Fitting a nanobody to a TIGR02450 family Trp-rich protein

How do you grip a surface where oily side chains sit right beside charged ones? That is the problem posed by this site on a TIGR02450 family Trp-rich protein from Alteromonadales. Its strands mix isoleucines with glutamines, arginines and an aspartate, and a neighboring helix offers a leucine. A binder has to cover the nonpolar patches without stranding polar groups away from water.

The target sequence: MTQKNVVNPKHLLHSKWTAQQVVKKQKHFIVVELIVDDDNVVQACDIEAVINQQRQRIDWRLLKDKTVWLPGWK

The starting binder, a 126-residue nanobody: QVQLVESGGGLVQAGDSLRLSCAASGRASLLMVMAWFRQAPGKEREFVAAIDWLEGKPYYADSVRGRFTISKDNAKNTVNLRMNSLKSEDTAIYYCAASLWFTKNLYSLEEQYGYWGQGTQVTVSS

Co-folded model of the target and the binder:
Amino acid sequence: MTQKNVVNPKHLLHSKWTAQQVVKKQKHFIVVELIVDDDNVVQACDIEAVINQQRQRIDWRLLKDKTVWLPGWK
Amino acid sequence: QVQLVESGGGLVQAGDSLRLSCAASGRASLLMVMAWFRQAPGKEREFVAAIDWLEGKPYYADSVRGRFTISKDNAKNTVNLRMNSLKSEDTAIYYCAASLWFTKNLYSLEEQYGYWGQGTQVTVSS
């Protein structure tokens, strides 16, 4: 049974996240941009690693996967 | 948990065209980027083309620009590579690659891609 994070796209911008598996010392992230479609539905977000400010675009629903992401900076 | 299966490889003559396809399954609806790389014998694997899954912007290696076209079919989670004016230098194993994340200035680097297919052989005879 896999538990999911509760993710509300209305509150997604500037949310803080911790990667469960640290890669390239990138552990803590902030959502810095939302990507919406023509109907203003959130499709993706840009997350920024705190350590080096590298940005990645992901489907925002990936943040629901508790095996990969924890909400907040842990 | 994305599986990639390439198809369309084969033996062709220089100047011919060939179309490669790569089908993604599993968590494929969450992909942000798909790409093609290739590796000729004794050489490092090199970038060929990529496509931004959400915005549809293509990227090409200089060696293939104007000859190859990458396109996507969102309904089938499939990326295609149309290869025109093939040269013997295009002979390689072609690998499909994909990722659930996209860092656009890294589109040509293998580190961008978390999932890889097994490859399909393209051989261009003189």

Residues are numbered sequentially along each chain, with no antibody numbering scheme. All structures and binding changes here are computer predictions, not measurements.

At the start, the binder's CDR1 sets L30 against target D59 and L62, lays M32 along target R57, I58 and D59, and makes a salt bridge from R27 to target D65. In CDR2, L54 rests on target I35 and Q43, while E55 pairs with target R57. In CDR3, L100 meets target L62, W101 meets target Q56, F102 and T103 hydrogen-bond to the target backbone at R57 and R55, and E111 pairs with target K24. Each trial mutates the current lead, which is initially this design.

Introducing L100→K into the binder's CDR3 sharply lowers its predicted affinity for the target. The leucine lies against L62 in the target's helix, whereas the lysine variant cannot be placed on the target with any confidence. A charged group is probably a poor partner for that nonpolar spot.

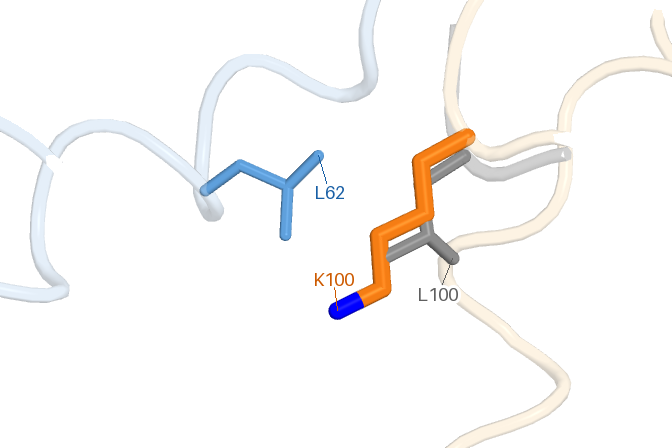
L100→K near target L62, overlaid on the earlier pose, with the old side chain gray, the new one orange and target residues blue. In every panel, a dashed line is a polar contact in that particular model; only those that persist from model to model count as bonds in the text.

The W101→Y variant, also in CDR3, seems to have much higher affinity than the current lead in the prediction. Tryptophan leans only on target Q56, while tyrosine extends the contact to I58 and L62, suggesting that the smaller ring fits this surface better. Binder L30 also picks up target R61, though binder E111 loses its salt bridge to K24. This variant becomes the current lead.

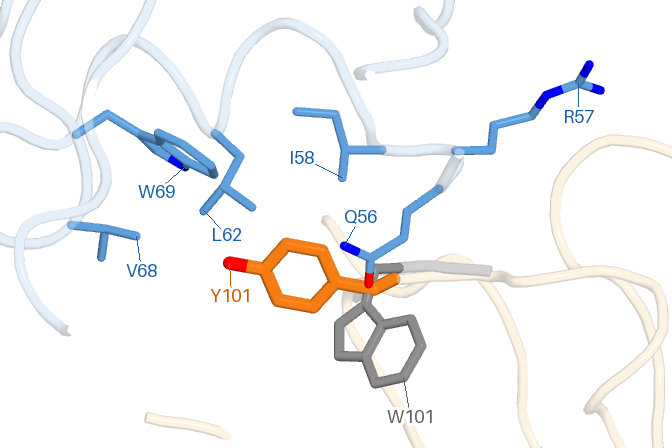
W101→Y with target Q56, I58, L62 and W69.

For Y101→F, the predicted affinity is far down. Phenylalanine keeps target Q56 and I58 but gives up L62, which binder L30 now touches. The only chemical difference is the hydroxyl, so its extra reach or polarity seems to matter, although no specific hydrogen bond accounts for it.

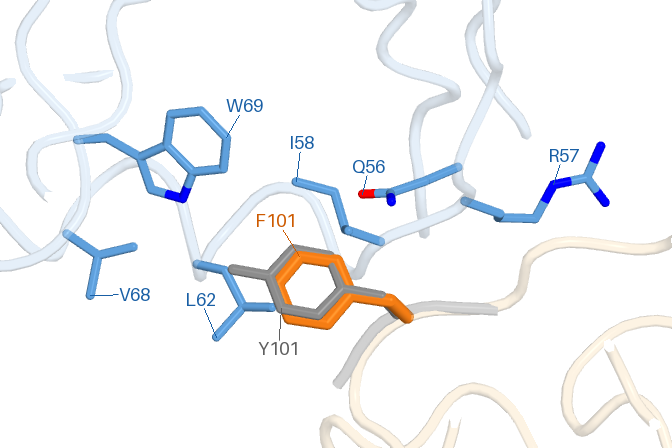
Y101→F with target Q56, I58, L62 and W69.

Introducing T103→V lowers the modelled affinity. In the current lead, this CDR3 threonine only grazes target R55 and Q56, and valine settles against Q54 and Q56. The E111 salt bridge returns and binder L30 reaches target L62, but binder Y101 loses both I58 and L62. Swapping a hydroxyl for a methyl may buy local contact at the expense of the tyrosine's seating.

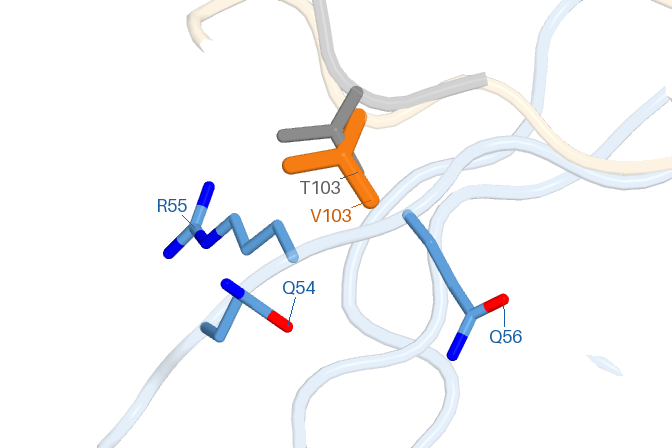
T103→V with target Q54, R55 and Q56.

With L30→Y and T103→N together, the computed affinity appears about the same as that of the current lead. In CDR1, position 30 shifts from target D59 and R61 to R61 and L62. The asparagine hydrogen-bonds to the backbone of target R55, while binder Y101 slips off L62. Gains and losses may cancel, and neither mutation is kept from this trial.

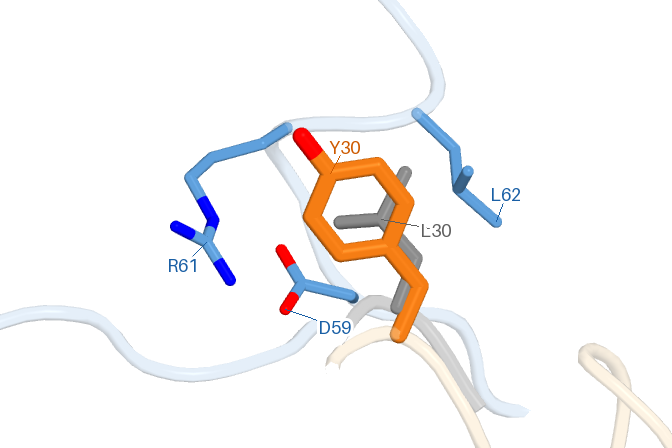
L30→Y with target D59, R61 and L62.

The next trial is L54→R in CDR2, and predicted affinity drops steeply. Leucine covers I35 on a target strand, but with arginine the model finds no reliable binding arrangement. A long, positive side chain likely suits neither that isoleucine nor the nearby target R57.

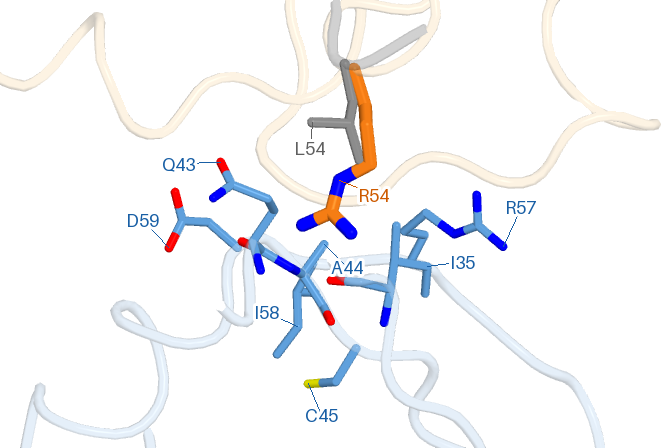
L54→R overlaid on the earlier pose, with target I35, Q43 and R57.

Putting Y101→R into the binder lowers its expected affinity. Arginine hydrogen-bonds to target Q56 and still lies against I58, but it misses L62, and binder L30 loses target R61. The drop is smaller than with phenylalanine, which hints that a polar tip has some value here, even without the tyrosine's full fit.

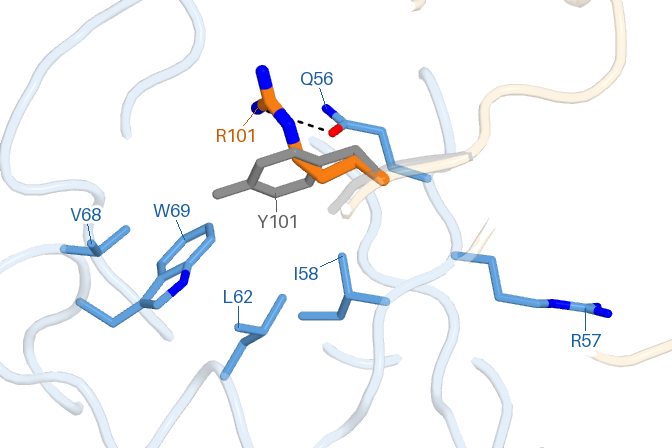
Y101→R with target Q56, I58 and L62.

The variant carrying T103→N and Q112→E has higher predicted affinity than the current lead. Asparagine brushes target Q54, R55 and Q56, much as threonine brushed the latter pair. At CDR3 position 112, a glancing contact with the target's loop residue K24 becomes a salt bridge. Charge pairing is a plausible explanation, but the mutations arrive together and neither can claim the gain alone. Both go into the current lead.

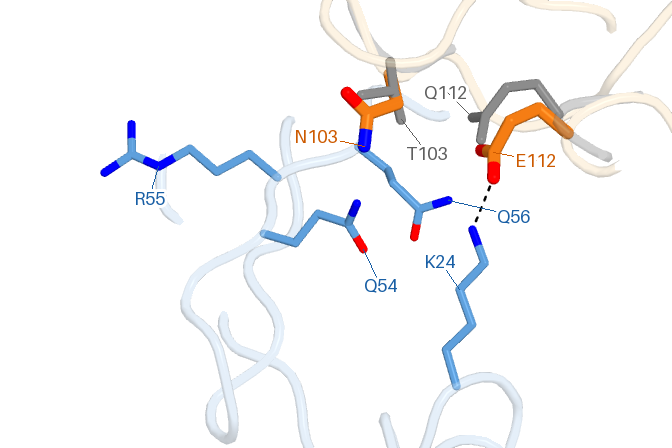
T103→N and Q112→E with target K24, Q54, R55 and Q56.

For L54→F, the modelled affinity is down. Phenylalanine touches target I35 and Q43, just as leucine does in the current lead, so the contacts do not explain the loss. A flat, rigid ring may simply match this patch less well than a branched chain.

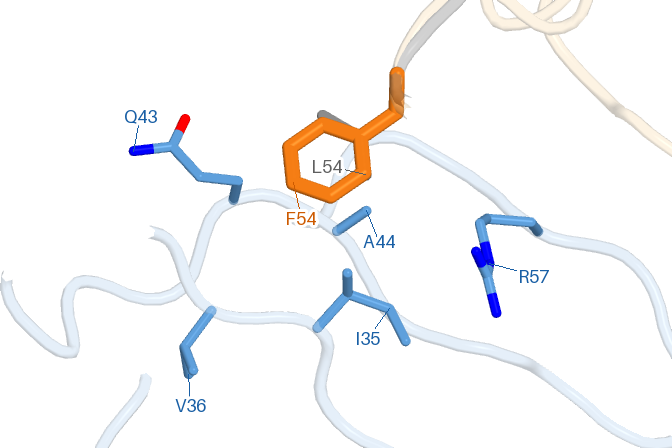
L54→F with target I35, Q43 and R57.

Introducing Y101→L along with E112→Q greatly weakens predicted binding. Leucine holds target Q56 and I58 but not L62, and glutamine makes no lasting contact where glutamate paired with K24. Binder E111 takes over that lysine and binder L30 reaches target L62, while binder R27 loses its bridge to D65. With several anchors changing, the cost cannot be assigned to either mutation.

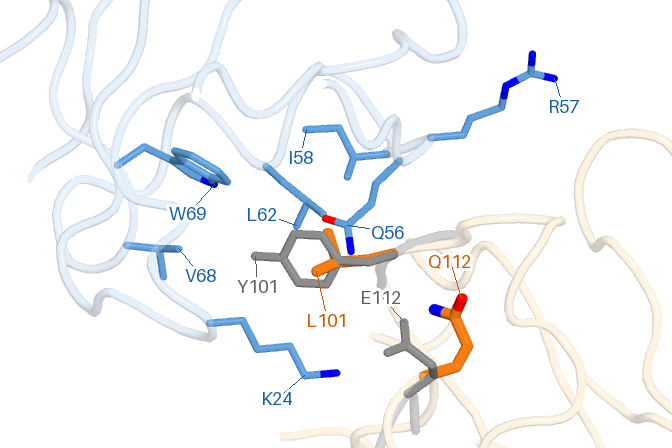
Y101→L and E112→Q with target K24, Q56, I58 and L62.

Compared with the current lead, the L54→P and E112→L variant is predicted to have far lower affinity. No dependable complex emerges to replace the one in which leucine covers target I35 and Q43 and glutamate pairs with K24. Proline could distort CDR2, and leucine has no charge to offer the lysine, but the two effects are not separated here.

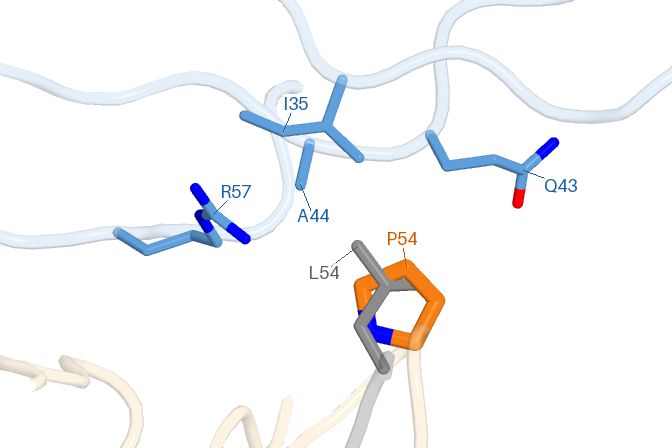
L54→P with target I35, Q43, A44 and R57.

Pairing S29→T with Y101→L sends the computed affinity far down. In CDR1, threonine skims target D59 and R61 just as serine does. Leucine at 101 retains only target I58, and the bridge from binder R27 to target D65 disappears again. Since both variants containing this leucine fare badly, it is the likelier cause, though it is never tested alone.

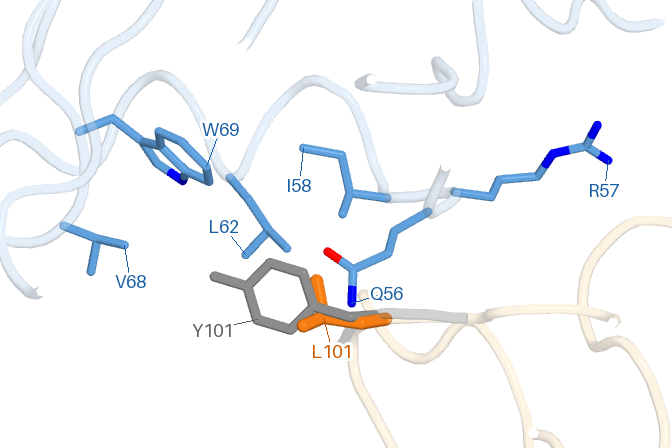
Y101→L with target Q56, I58 and L62.

Introducing N103→Y cuts the predicted affinity severely. Asparagine sits lightly beside target Q54, R55 and Q56, whereas the tyrosine variant has no trustworthy bound structure. There may be too little room for a ring here, right next to the backbone pairing between binder F102 and target R57.

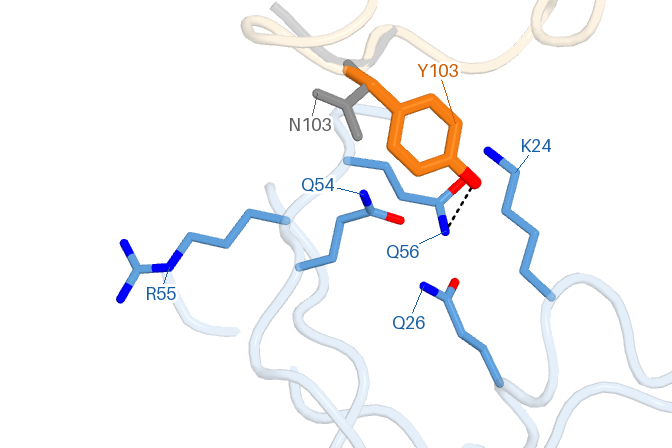
N103→Y with target K24, Q54, R55 and Q56.

The G56→D variant seems to match the current lead in modelled affinity. Neither glycine nor aspartate at this CDR2 position keeps up any contact with the target, so the added charge presumably stays in water. The lead retains glycine.

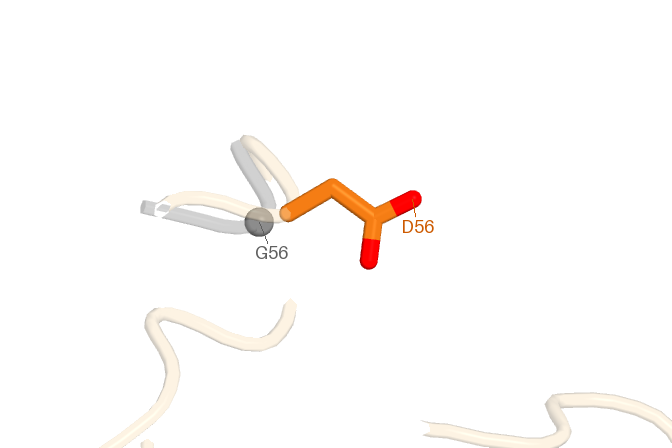
G56→D, with no target residue close enough to be drawn.

For L100→Y, the predicted affinity is up. Tyrosine rests on target L62 as leucine does, and the other changes are among its neighbors: binder L30 gains L62, and binder Y101 gains target W69. The ring may help settle CDR1 and CDR3 around the helix while supplying the broad nonpolar face that lysine lacks. This variant becomes the current lead.

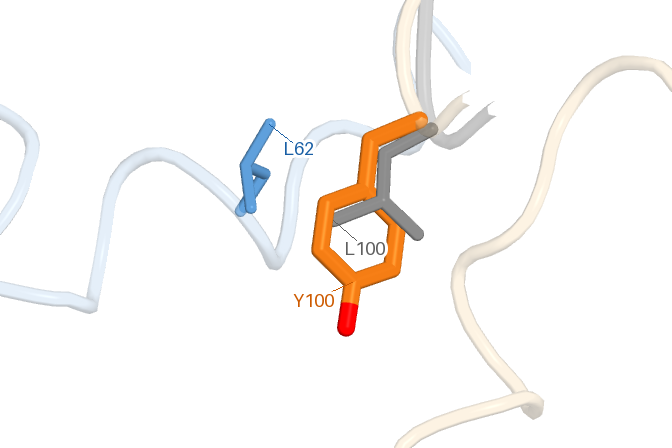
L100→Y with target L62.

Introducing L30→N reduces the expected affinity. Leucine spans target D59, R61 and L62. Asparagine keeps D59 and L62 and adds a hydrogen bond to D59, but it lets go of R61, and binder Y101 loses L62. The new hydrogen bond apparently does not repay the loss of nonpolar cover over the helix.

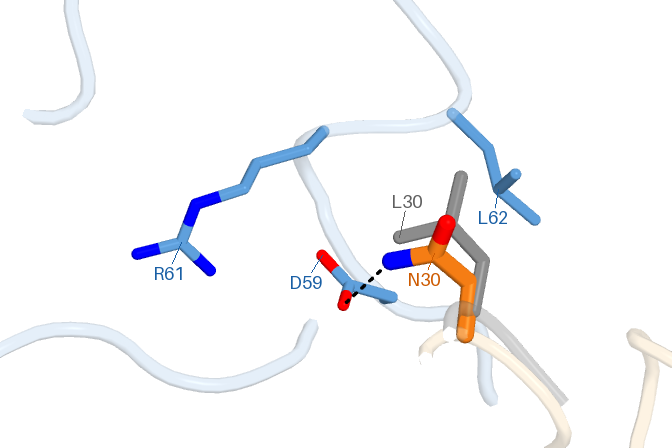
L30→N with target D59, R61 and L62.

With M32→Y and Y101→P, affinity is predicted to be much lower than in the current lead. The CDR1 methionine lies along target R57, I58 and D59, and Y101 covers Q56, I58, L62 and W69, but the double mutant's placement is too uncertain to read. A stiff ring at 32 could crowd the strand, and proline removes the aromatic face at 101. Either might be enough.

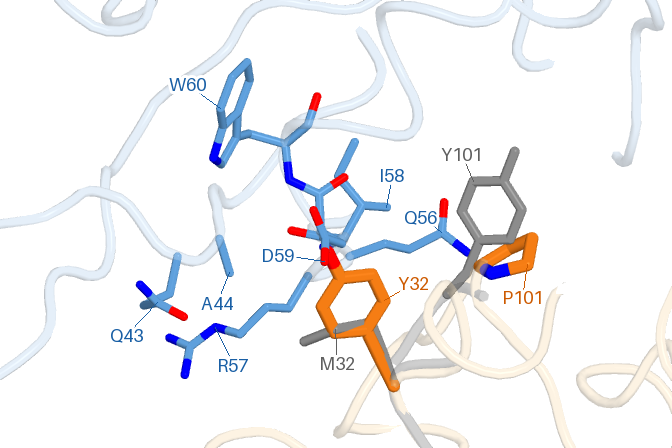
M32→Y and Y101→P overlaid on the earlier pose, with target Q56, R57, I58 and D59.

For L30→I combined with F102→L, the computed affinity falls a long way. The model no longer settles on a complex, where previously L30 covered target D59, R61 and L62 and F102 bonded backbone to backbone with R57. Leucine could make that same bond, so the contacts leave the result unexplained. The ring may support the shape of CDR3, or isoleucine's branching may disturb CDR1.

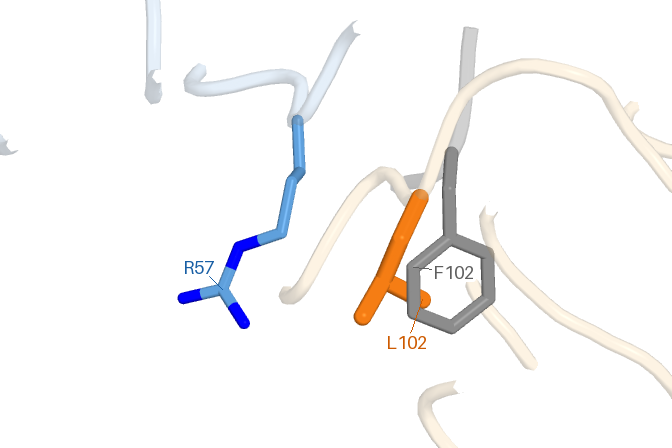
F102→L with target R57.

Introducing E112→N leaves the predicted affinity about where it is. The salt bridge to target K24 fades to a passing contact at no clear cost. That bridge therefore looks dispensable in this lead, a reason for caution in crediting it with the earlier gain. Glutamate stays.

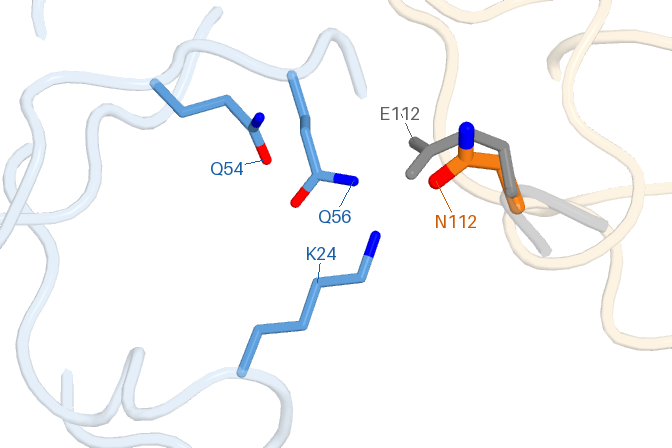
E112→N with target K24, Q54 and Q56.

The best design overall carries L100→Y, W101→Y, T103→N and Q112→E, all in CDR3. It is predicted to bind much more strongly than the starting nanobody, with a confidently modelled interface.

Its sequence: QVQLVESGGGLVQAGDSLRLSCAASGRASLLMVMAWFRQAPGKEREFVAAIDWLEGKPYYADSVRGRFTISKDNAKNTVNLRMNSLKSEDTAIYYCAASYYFNKNLYSLEEEYGYWGQGTQVTVSS

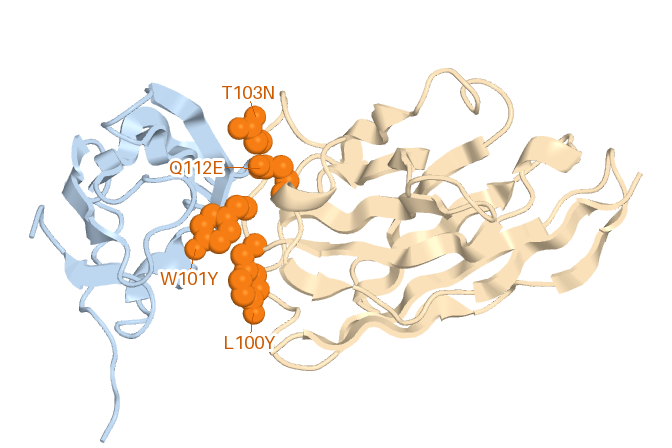
The final complex, with the target pale blue, the binder pale orange and the side chains that differ from the start as orange spheres.

So what does this target want? The predictions favor close cover of its I58 and L62, above all from a tyrosine at binder position 101, which also reaches Q56 and W69. Tryptophan, phenylalanine and arginine all do less well there. Beside it, they favor a tyrosine at 100 against L62, with leucine at 30 over the same helix and leucine at 54 on target I35 and Q43.

Along the target's strand, the favored design lays M32 against R57 through D59 and hydrogen-bonds F102 to the backbone of R57, although neither binder residue is tested alone. Position 103 seems to suit a small polar side chain, and in the final model its asparagine bonds to the backbone of target R55. Salt bridges from binder R27, E55 and E112 to target D65, R57 and K24 complete the interface, with the last appearing optional.

The predictions argue against a positive charge at 54 or 100, an aromatic ring at 54 or 103, valine at 103 and asparagine at 30. They also warn against valuing a new hydrogen bond or local contact on its own, especially when it comes with Y101 losing its hold on the target.